Designing a minibinder against an IS110-like transposase protein

The target is a transposase IS110-like N-terminal domain-containing protein from Bacillota.

Target sequence: MYDKTKYIYVGLDLHKEQHMAVIMDCFNEKLGEITFQNKPSEFGKLIAKCKKYCTNGKGIVFALENSYGYGTWLIERGHIVKDVNPALSYAC

Starting binder sequence: SSKKLPISDKDRAEIREILKMTIQFYKNILGNPPVAQALKNFSENEFDEIEVDEDDEDDDDDDDDDDDNPVFKKYLKKSLKKMDKIYAKVMKAQ

All structures here are computer models of the target and binder together, and every outcome is predicted from them rather than measured.

What happens when the binder takes I18Q and K20N together? Both sit in its first helix, where Ile18 rests against the target's Gly44, Ile47, Ala48 and Lys51, and Lys20 makes no lasting contact. The pair is predicted to be harmful, so the starting design remains the baseline, the design on which the next trial builds. Gln18 only grazes target Lys51, Asn20 stays out of contact, and binder Glu17 loses its salt bridge to that lysine. A polar amide probably covers this stretch of target helix less well than isoleucine, though the two substitutions are not tested separately.

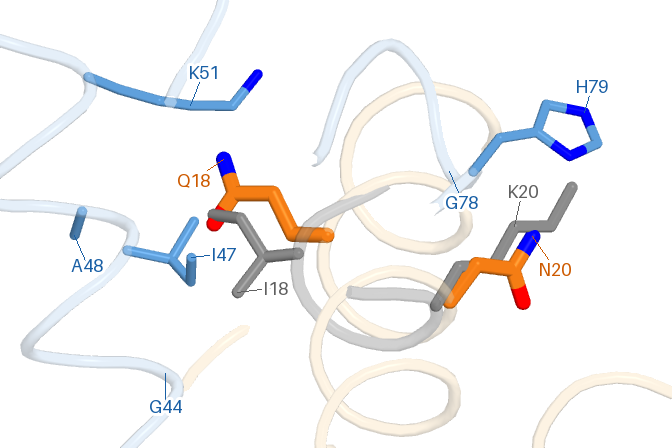
Binder substitutions I18Q and K20N near target Gly44, Ile47, Ala48 and Lys51, with old side chains in gray, new ones in orange and target residues in blue. Throughout, dashed lines are the polar contacts of just the one model drawn; the text follows the consensus of the predictions, so the two can differ.

How does the binder fare with M21A and D84S? Met21, in the first helix, touches target Ile47, Ile75 and Gly78. Asp84, in the third, lies against target Lys39 and Ser41 and hydrogen-bonds to the serine's backbone and side chain. Predicted binding is far weaker, and the pair is dropped. The variant cannot be placed reliably on the target. Lost hydrophobic bulk, lost hydrogen bonds or both could be responsible.

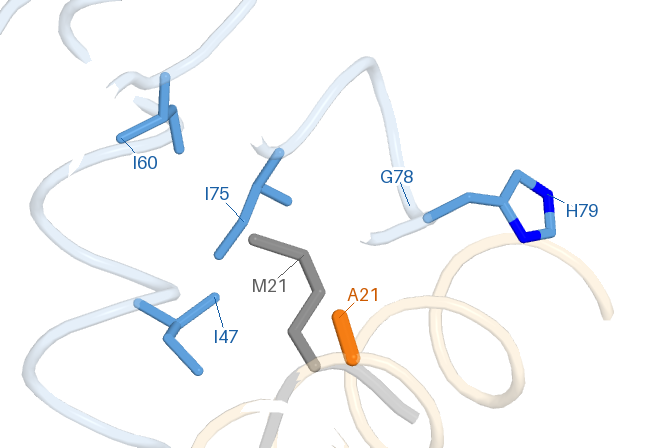
M21A, overlaid on the baseline pose, with target Ile47, Ile75 and Gly78.

What do E17L and D67E do? In the binder's first helix, Glu17 forms a salt bridge with target Lys51 and touches target Gly78, hydrogen-bonding to its backbone. Asp67 lies in a binder loop without regular target contact. The pair is predicted to be harmless but brings no gain, so the baseline stays. Leu17 leans on target Arg77 instead, and Glu67 finds no partner. The glutamate's polar bonds may be worth little at position 17, or the new contact may offset their loss.

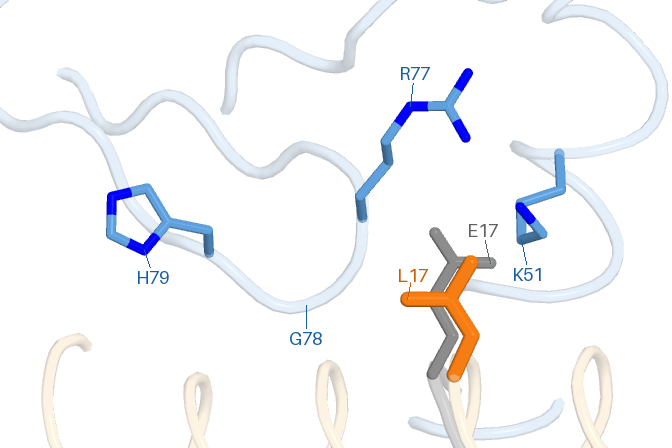
E17L beside target Lys51, Arg77 and Gly78.

What if E17K reverses the charge of that same binder glutamate, the partner of target Lys51 and Gly78? Predicted binding is about the same, and the substitution is not kept. Lys17 merely brushes target Lys51, Arg77 and Gly78. Binder Thr22 and Leu80 reach target Phe43 and Lys45 respectively, while binder Phe25 loses target Leu12, Ile47 and Phe62. The salt bridge appears dispensable, as often happens where water competes for charged groups.

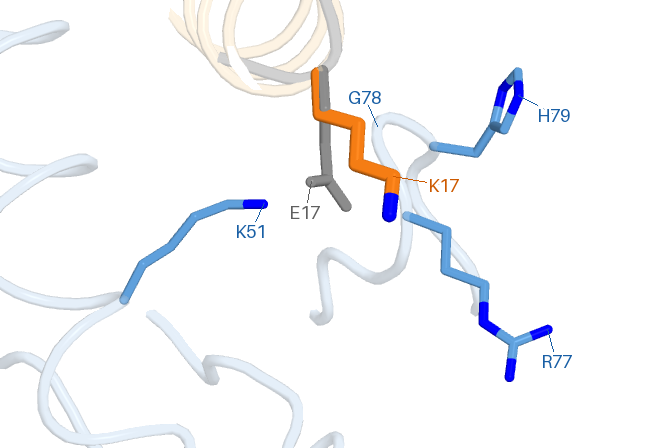
E17K with target Lys51, Arg77 and Gly78.

How do Q24K and F25L affect the binder's first helix? Gln24 touches target Ile80, and Phe25 sits among the target's hydrophobic Leu12, Phe43, Ile47 and Phe62. The pair is expected to help, and it becomes the new baseline. Lys24 has no stable contact, Leu25 meets target Phe43 and Phe62, and the binder shifts. Its Thr22 trades target Pro40 for Phe43 and Gly44, and its Ile29 gains target Leu14, while its Ile18 and Met21 lose target Gly44 and Ile75 respectively. A smaller hydrophobic side chain may let the helix settle more comfortably, but the credit belongs to the pair.

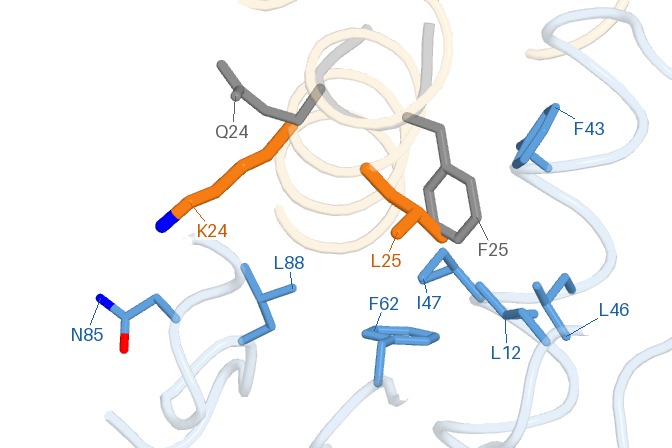
F25L and Q24K with target Leu12, Phe43, Ile47 and Phe62.

Does E17S make a difference? In the new baseline, binder Glu17 only skims target Lys51. The substitution is expected neither to help nor to hurt, and glutamate is retained. Ser17 has the same marginal contact. With leucine, lysine and serine all tolerated, this position seems to contribute little.

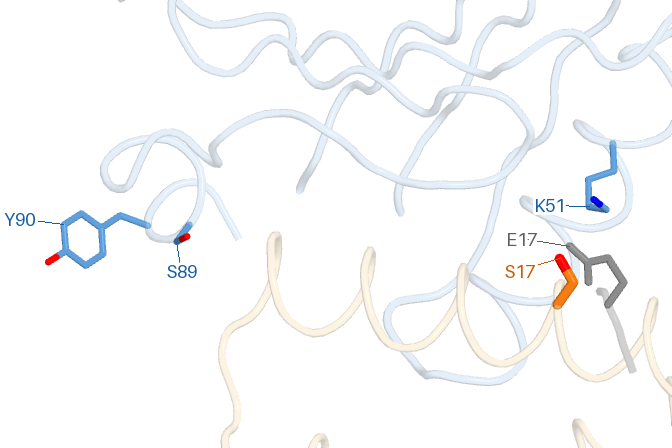
E17S near target Lys51, Ser89 and Tyr90.

What comes of N28L, which puts a hydrophobic side chain where the binder's first-helix Asn28 touches target Ile80? Predicted binding is essentially unchanged, and so is the baseline. Leu28 lies against target Trp73 instead, and binder Leu30 picks up target Asn38. Exchanging one neighbor for another may simply be an even trade.

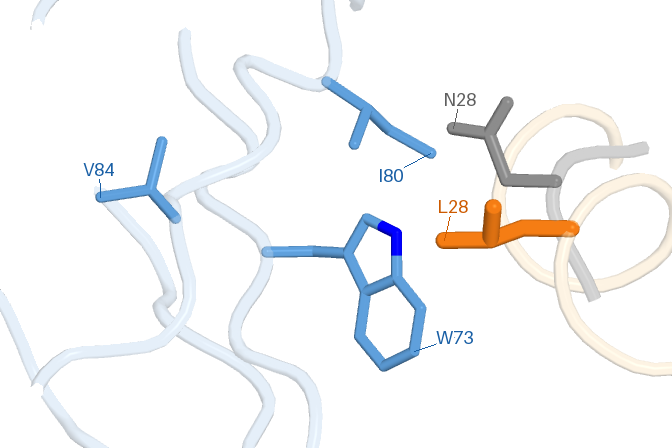
N28L with target Trp73, Ile80 and Val84.

What is the effect of combining T22M with D84A? Binder Thr22, in the first helix, sits against target Phe43 and Gly44, while binder Asp84 touches and hydrogen-bonds to target Ser41. The combination is expected to hurt badly and is discarded. No dependable bound arrangement emerges. Methionine may be too long for the close approach to the target's glycine, and alanine's side chain cannot form hydrogen bonds, so either substitution could be the cause.

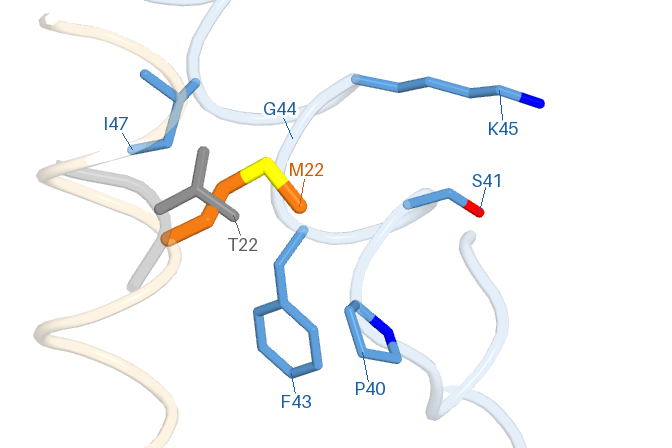
T22M, superimposed on the baseline pose, with target Pro40, Phe43 and Gly44.

How does the binder's third helix respond to L80P? Leu80 lies over target Ser41 and Gly44, near the start of a target helix. This substitution is predicted to be very harmful, and leucine stays. The model gives no trustworthy placement from which to read new contacts. Proline lacks both leucine's reach and the backbone amide hydrogen that a helix uses, so it could disturb the contact and the helix alike.

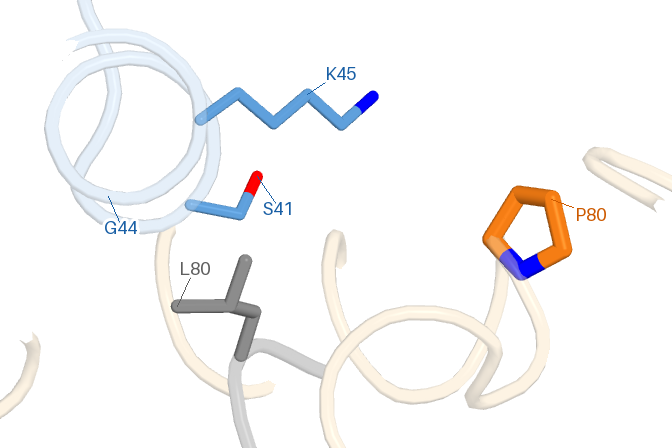
L80P, laid over the baseline pose, with target Ser41, Gly44 and Lys45.

What follows from Y26N? The binder's Tyr26 extends from the first helix to cover target Lys39, Pro40 and Phe43. Predicted binding is weaker, so the baseline holds. Asn26 hardly reaches those residues, and the binder moves, bringing its Met21 to target Ile75 and its Lys24 to target Ile80. A short, polar side chain is probably a poor cover for the nonpolar rings of proline and phenylalanine.

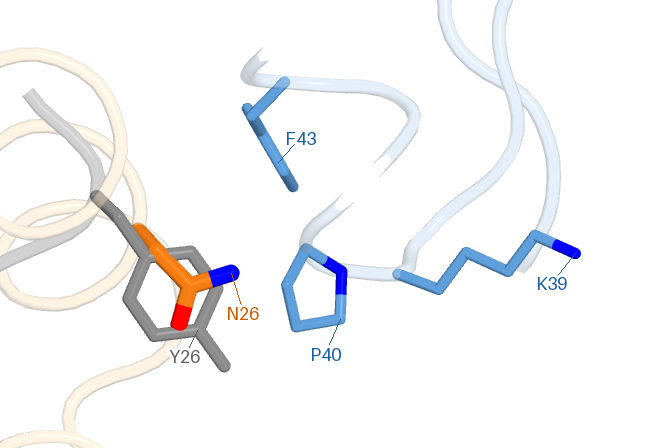
Y26N facing target Lys39, Pro40 and Phe43.

What about E17K together with D84E? Binder Glu17 has only a glancing contact with target Lys51, and binder Asp84 hydrogen-bonds to the backbone and side chain of target Ser41. The pair is predicted to be severely harmful and is set aside. The variant has no convincing position on the target. Because E17K alone is tolerated in the starting design, suspicion falls on D84E, although it is not tested alone. Glutamate keeps the charge but adds a carbon, which could carry its carboxylate beyond the spot where those hydrogen bonds form.

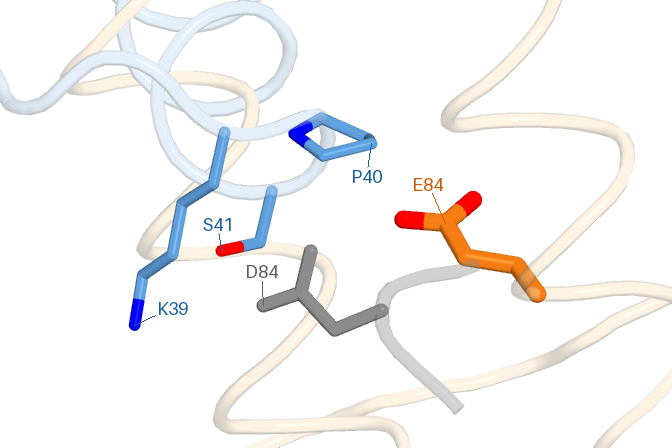
D84E, overlaid on the baseline pose, with target Lys39, Pro40 and Ser41.

Where does Y26M lead? It replaces the binder tyrosine that covers target Lys39, Pro40 and Phe43 with a flexible, unbranched side chain. Predicted binding is stronger, and the substitution joins the baseline. Met26 keeps the same partners. Binder Leu30 and Tyr87 now touch target Asn38, with the tyrosine hydrogen-bonding to its backbone, while binder Ile18 loses target Ala48. Methionine plausibly supplies the nonpolar reach that asparagine lacks, yet is slim enough to let its neighbors approach the target loop.

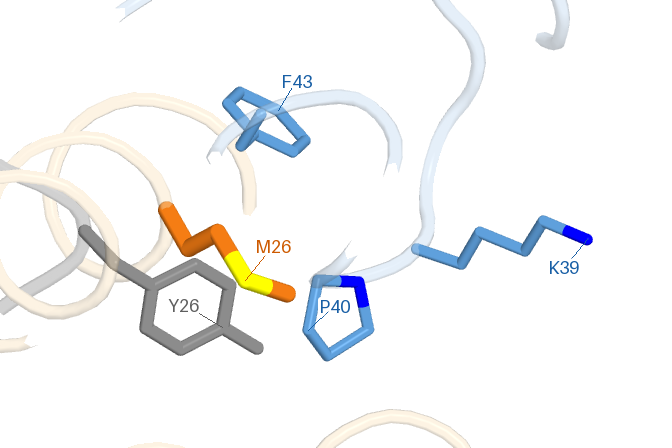
Y26M facing target Lys39, Pro40 and Phe43.

What does L80Q do where the binder's leucine meets target Ser41 and Gly44? It is expected to hurt greatly and is not carried forward. The modeled complex is too uncertain to show what Gln80 touches. Glutamine is near leucine in size and sits well in helices, so the result suggests that this position needs hydrophobic character as well as an intact helix.

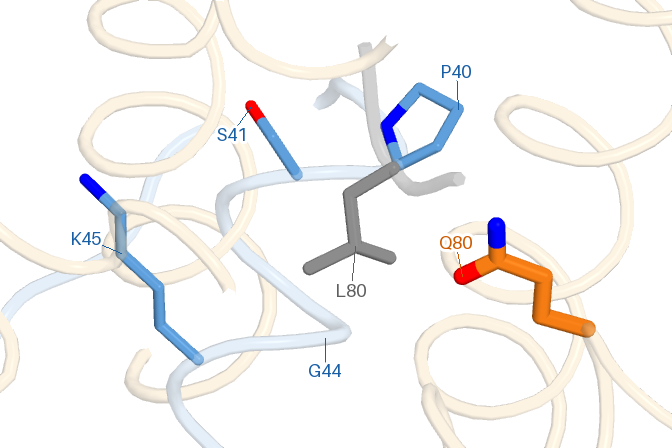
L80Q, superimposed on the baseline pose, with target Ser41, Gly44 and Lys45.

How do the aromatic substitutions A13W and M21F play out in the binder's first helix? Ala13 has no persistent target contact, and Met21 rests on target Ile47. Together they are predicted to be harmful, leaving the baseline as it is. Trp13 remains out of contact, while Phe21 reaches target Ile47, Phe62, Leu88, Ser89 and Tyr90. The binder shifts, and its Ile18, Leu30 and Tyr87 no longer nestle against target Lys51, Phe43 and Asn38 respectively. The phenylalanine ring may win local contacts at the expense of the wider fit, though an effect of the tryptophan cannot be excluded.

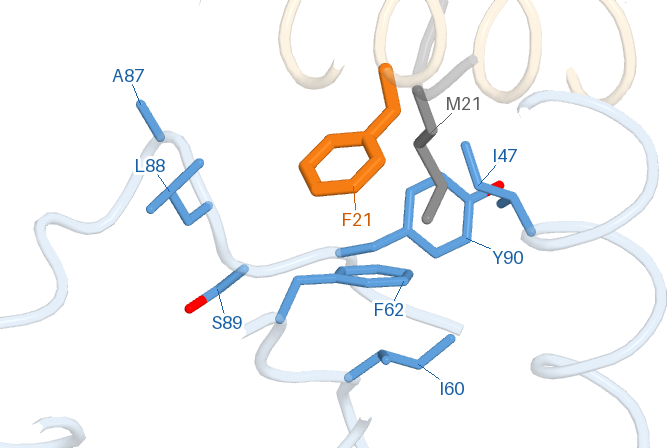
M21F among target Ile47, Phe62, Leu88, Ser89 and Tyr90.

What if L80G removes the binder side chain that lies over target Ser41 and Gly44? Predicted binding is much weaker, and leucine is again retained. No reliable docking is found. Glycine offers little surface and tends to loosen helices. What it shares with proline and glutamine here is the loss of leucine's large nonpolar side chain, the likeliest common cause.

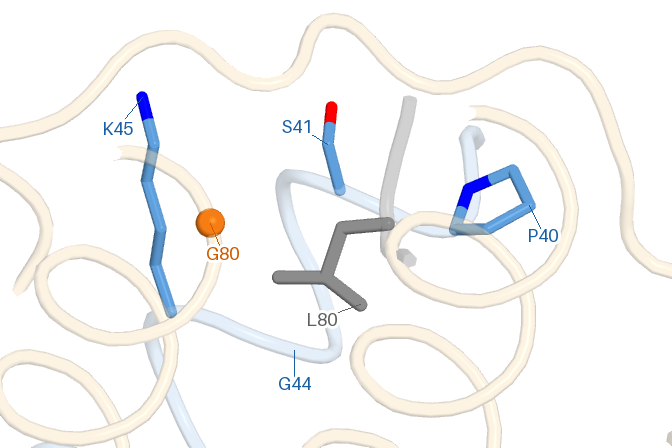
L80G, laid over the baseline pose, with target Pro40, Ser41 and Gly44.

What results from pairing M26L with M83E? Binder Met26 touches target Lys39, Pro40 and Phe43, and binder Met83 meets the same proline from the third helix. The pair is predicted to be highly harmful, and neither substitution is kept. The model leaves the binder's placement unresolved. A charged glutamate beside the proline ring could be costly, and branched leucine might fit less well than methionine, but this trial cannot separate the two.

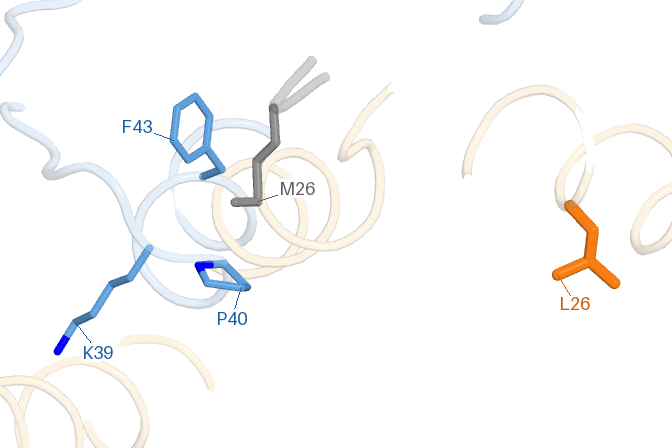
M26L, overlaid on the baseline pose, with target Lys39, Pro40 and Phe43.

How does M26K compare with the binder's methionine, which lies across target Lys39, Pro40 and Phe43? Predicted binding is far weaker, so Met26 stays. Lys26 still touches target Pro40 and Phe43 but not Lys39. The binder shifts, and its Tyr87 loses both its contact and its hydrogen bond with target Asn38. Lysine is long and flexible like methionine, so the likely trouble is its charge, placed beside nonpolar rings and a target lysine.

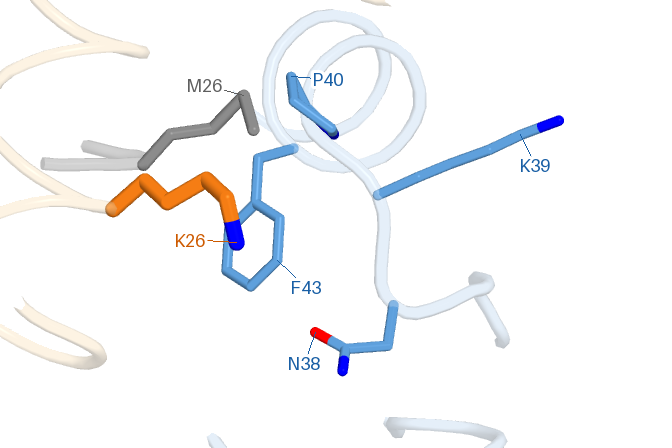
M26K with target Asn38, Lys39, Pro40 and Phe43.

The best design overall carries Q24K, F25L and Y26M. Its predicted binding is far stronger than that of the starting design, and its interface is modeled with confidence.

Final binder sequence: SSKKLPISDKDRAEIREILKMTIKLMKNILGNPPVAQALKNFSENEFDEIEVDEDDEDDDDDDDDDDDNPVFKKYLKKSLKKMDKIYAKVMKAQ

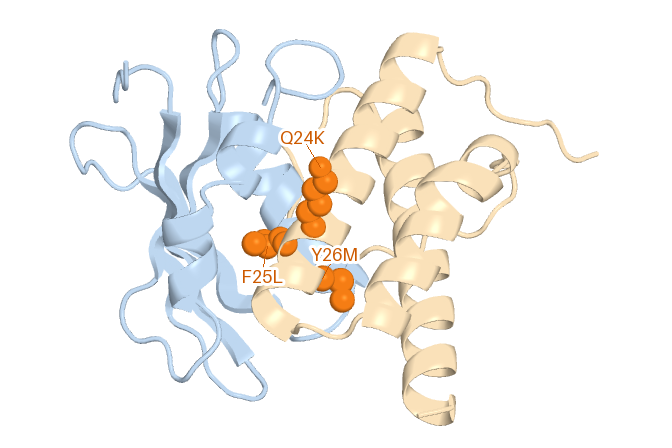
The whole final complex, with the target in pale blue, the binder in pale orange and the side chains changed from the start as orange spheres.

The predictions favor a binder that covers the target's Pro40, Phe43, Gly44 and Ile47 with mostly nonpolar side chains of moderate size. In the binder's first helix, Ile18, Met21, Thr22, Leu25, Met26, Ile29 and Leu30 form this surface, joined by Leu39 from the second. Position 26 does best with methionine, ahead of tyrosine, while short, polar asparagine and especially charged lysine are disfavored. Leu25 is favored in combination with Lys24.

In the binder's third helix, the clearest preference is for hydrophobic Leu80 over proline, glutamine or glycine. Beside it, binder Met83 covers target Pro40, and binder Asp84 and Tyr87 hydrogen-bond to target Ser41 and Asn38 respectively. Every variant that replaces Asp84 has far weaker predicted binding, though each carries a second substitution. Paired trials likewise suggest caution with polar residues at binder positions 18 and 83 and with size changes at 21 and 22. Binder Glu14 and Glu17 form salt bridges with target Lys51, but position 17 accepts varied side chains, and position 28 accepts leucine. Above all, the predictions favor keeping the close nonpolar fit and hydrogen bonds along the target's stretch from Asn38 to Gly44.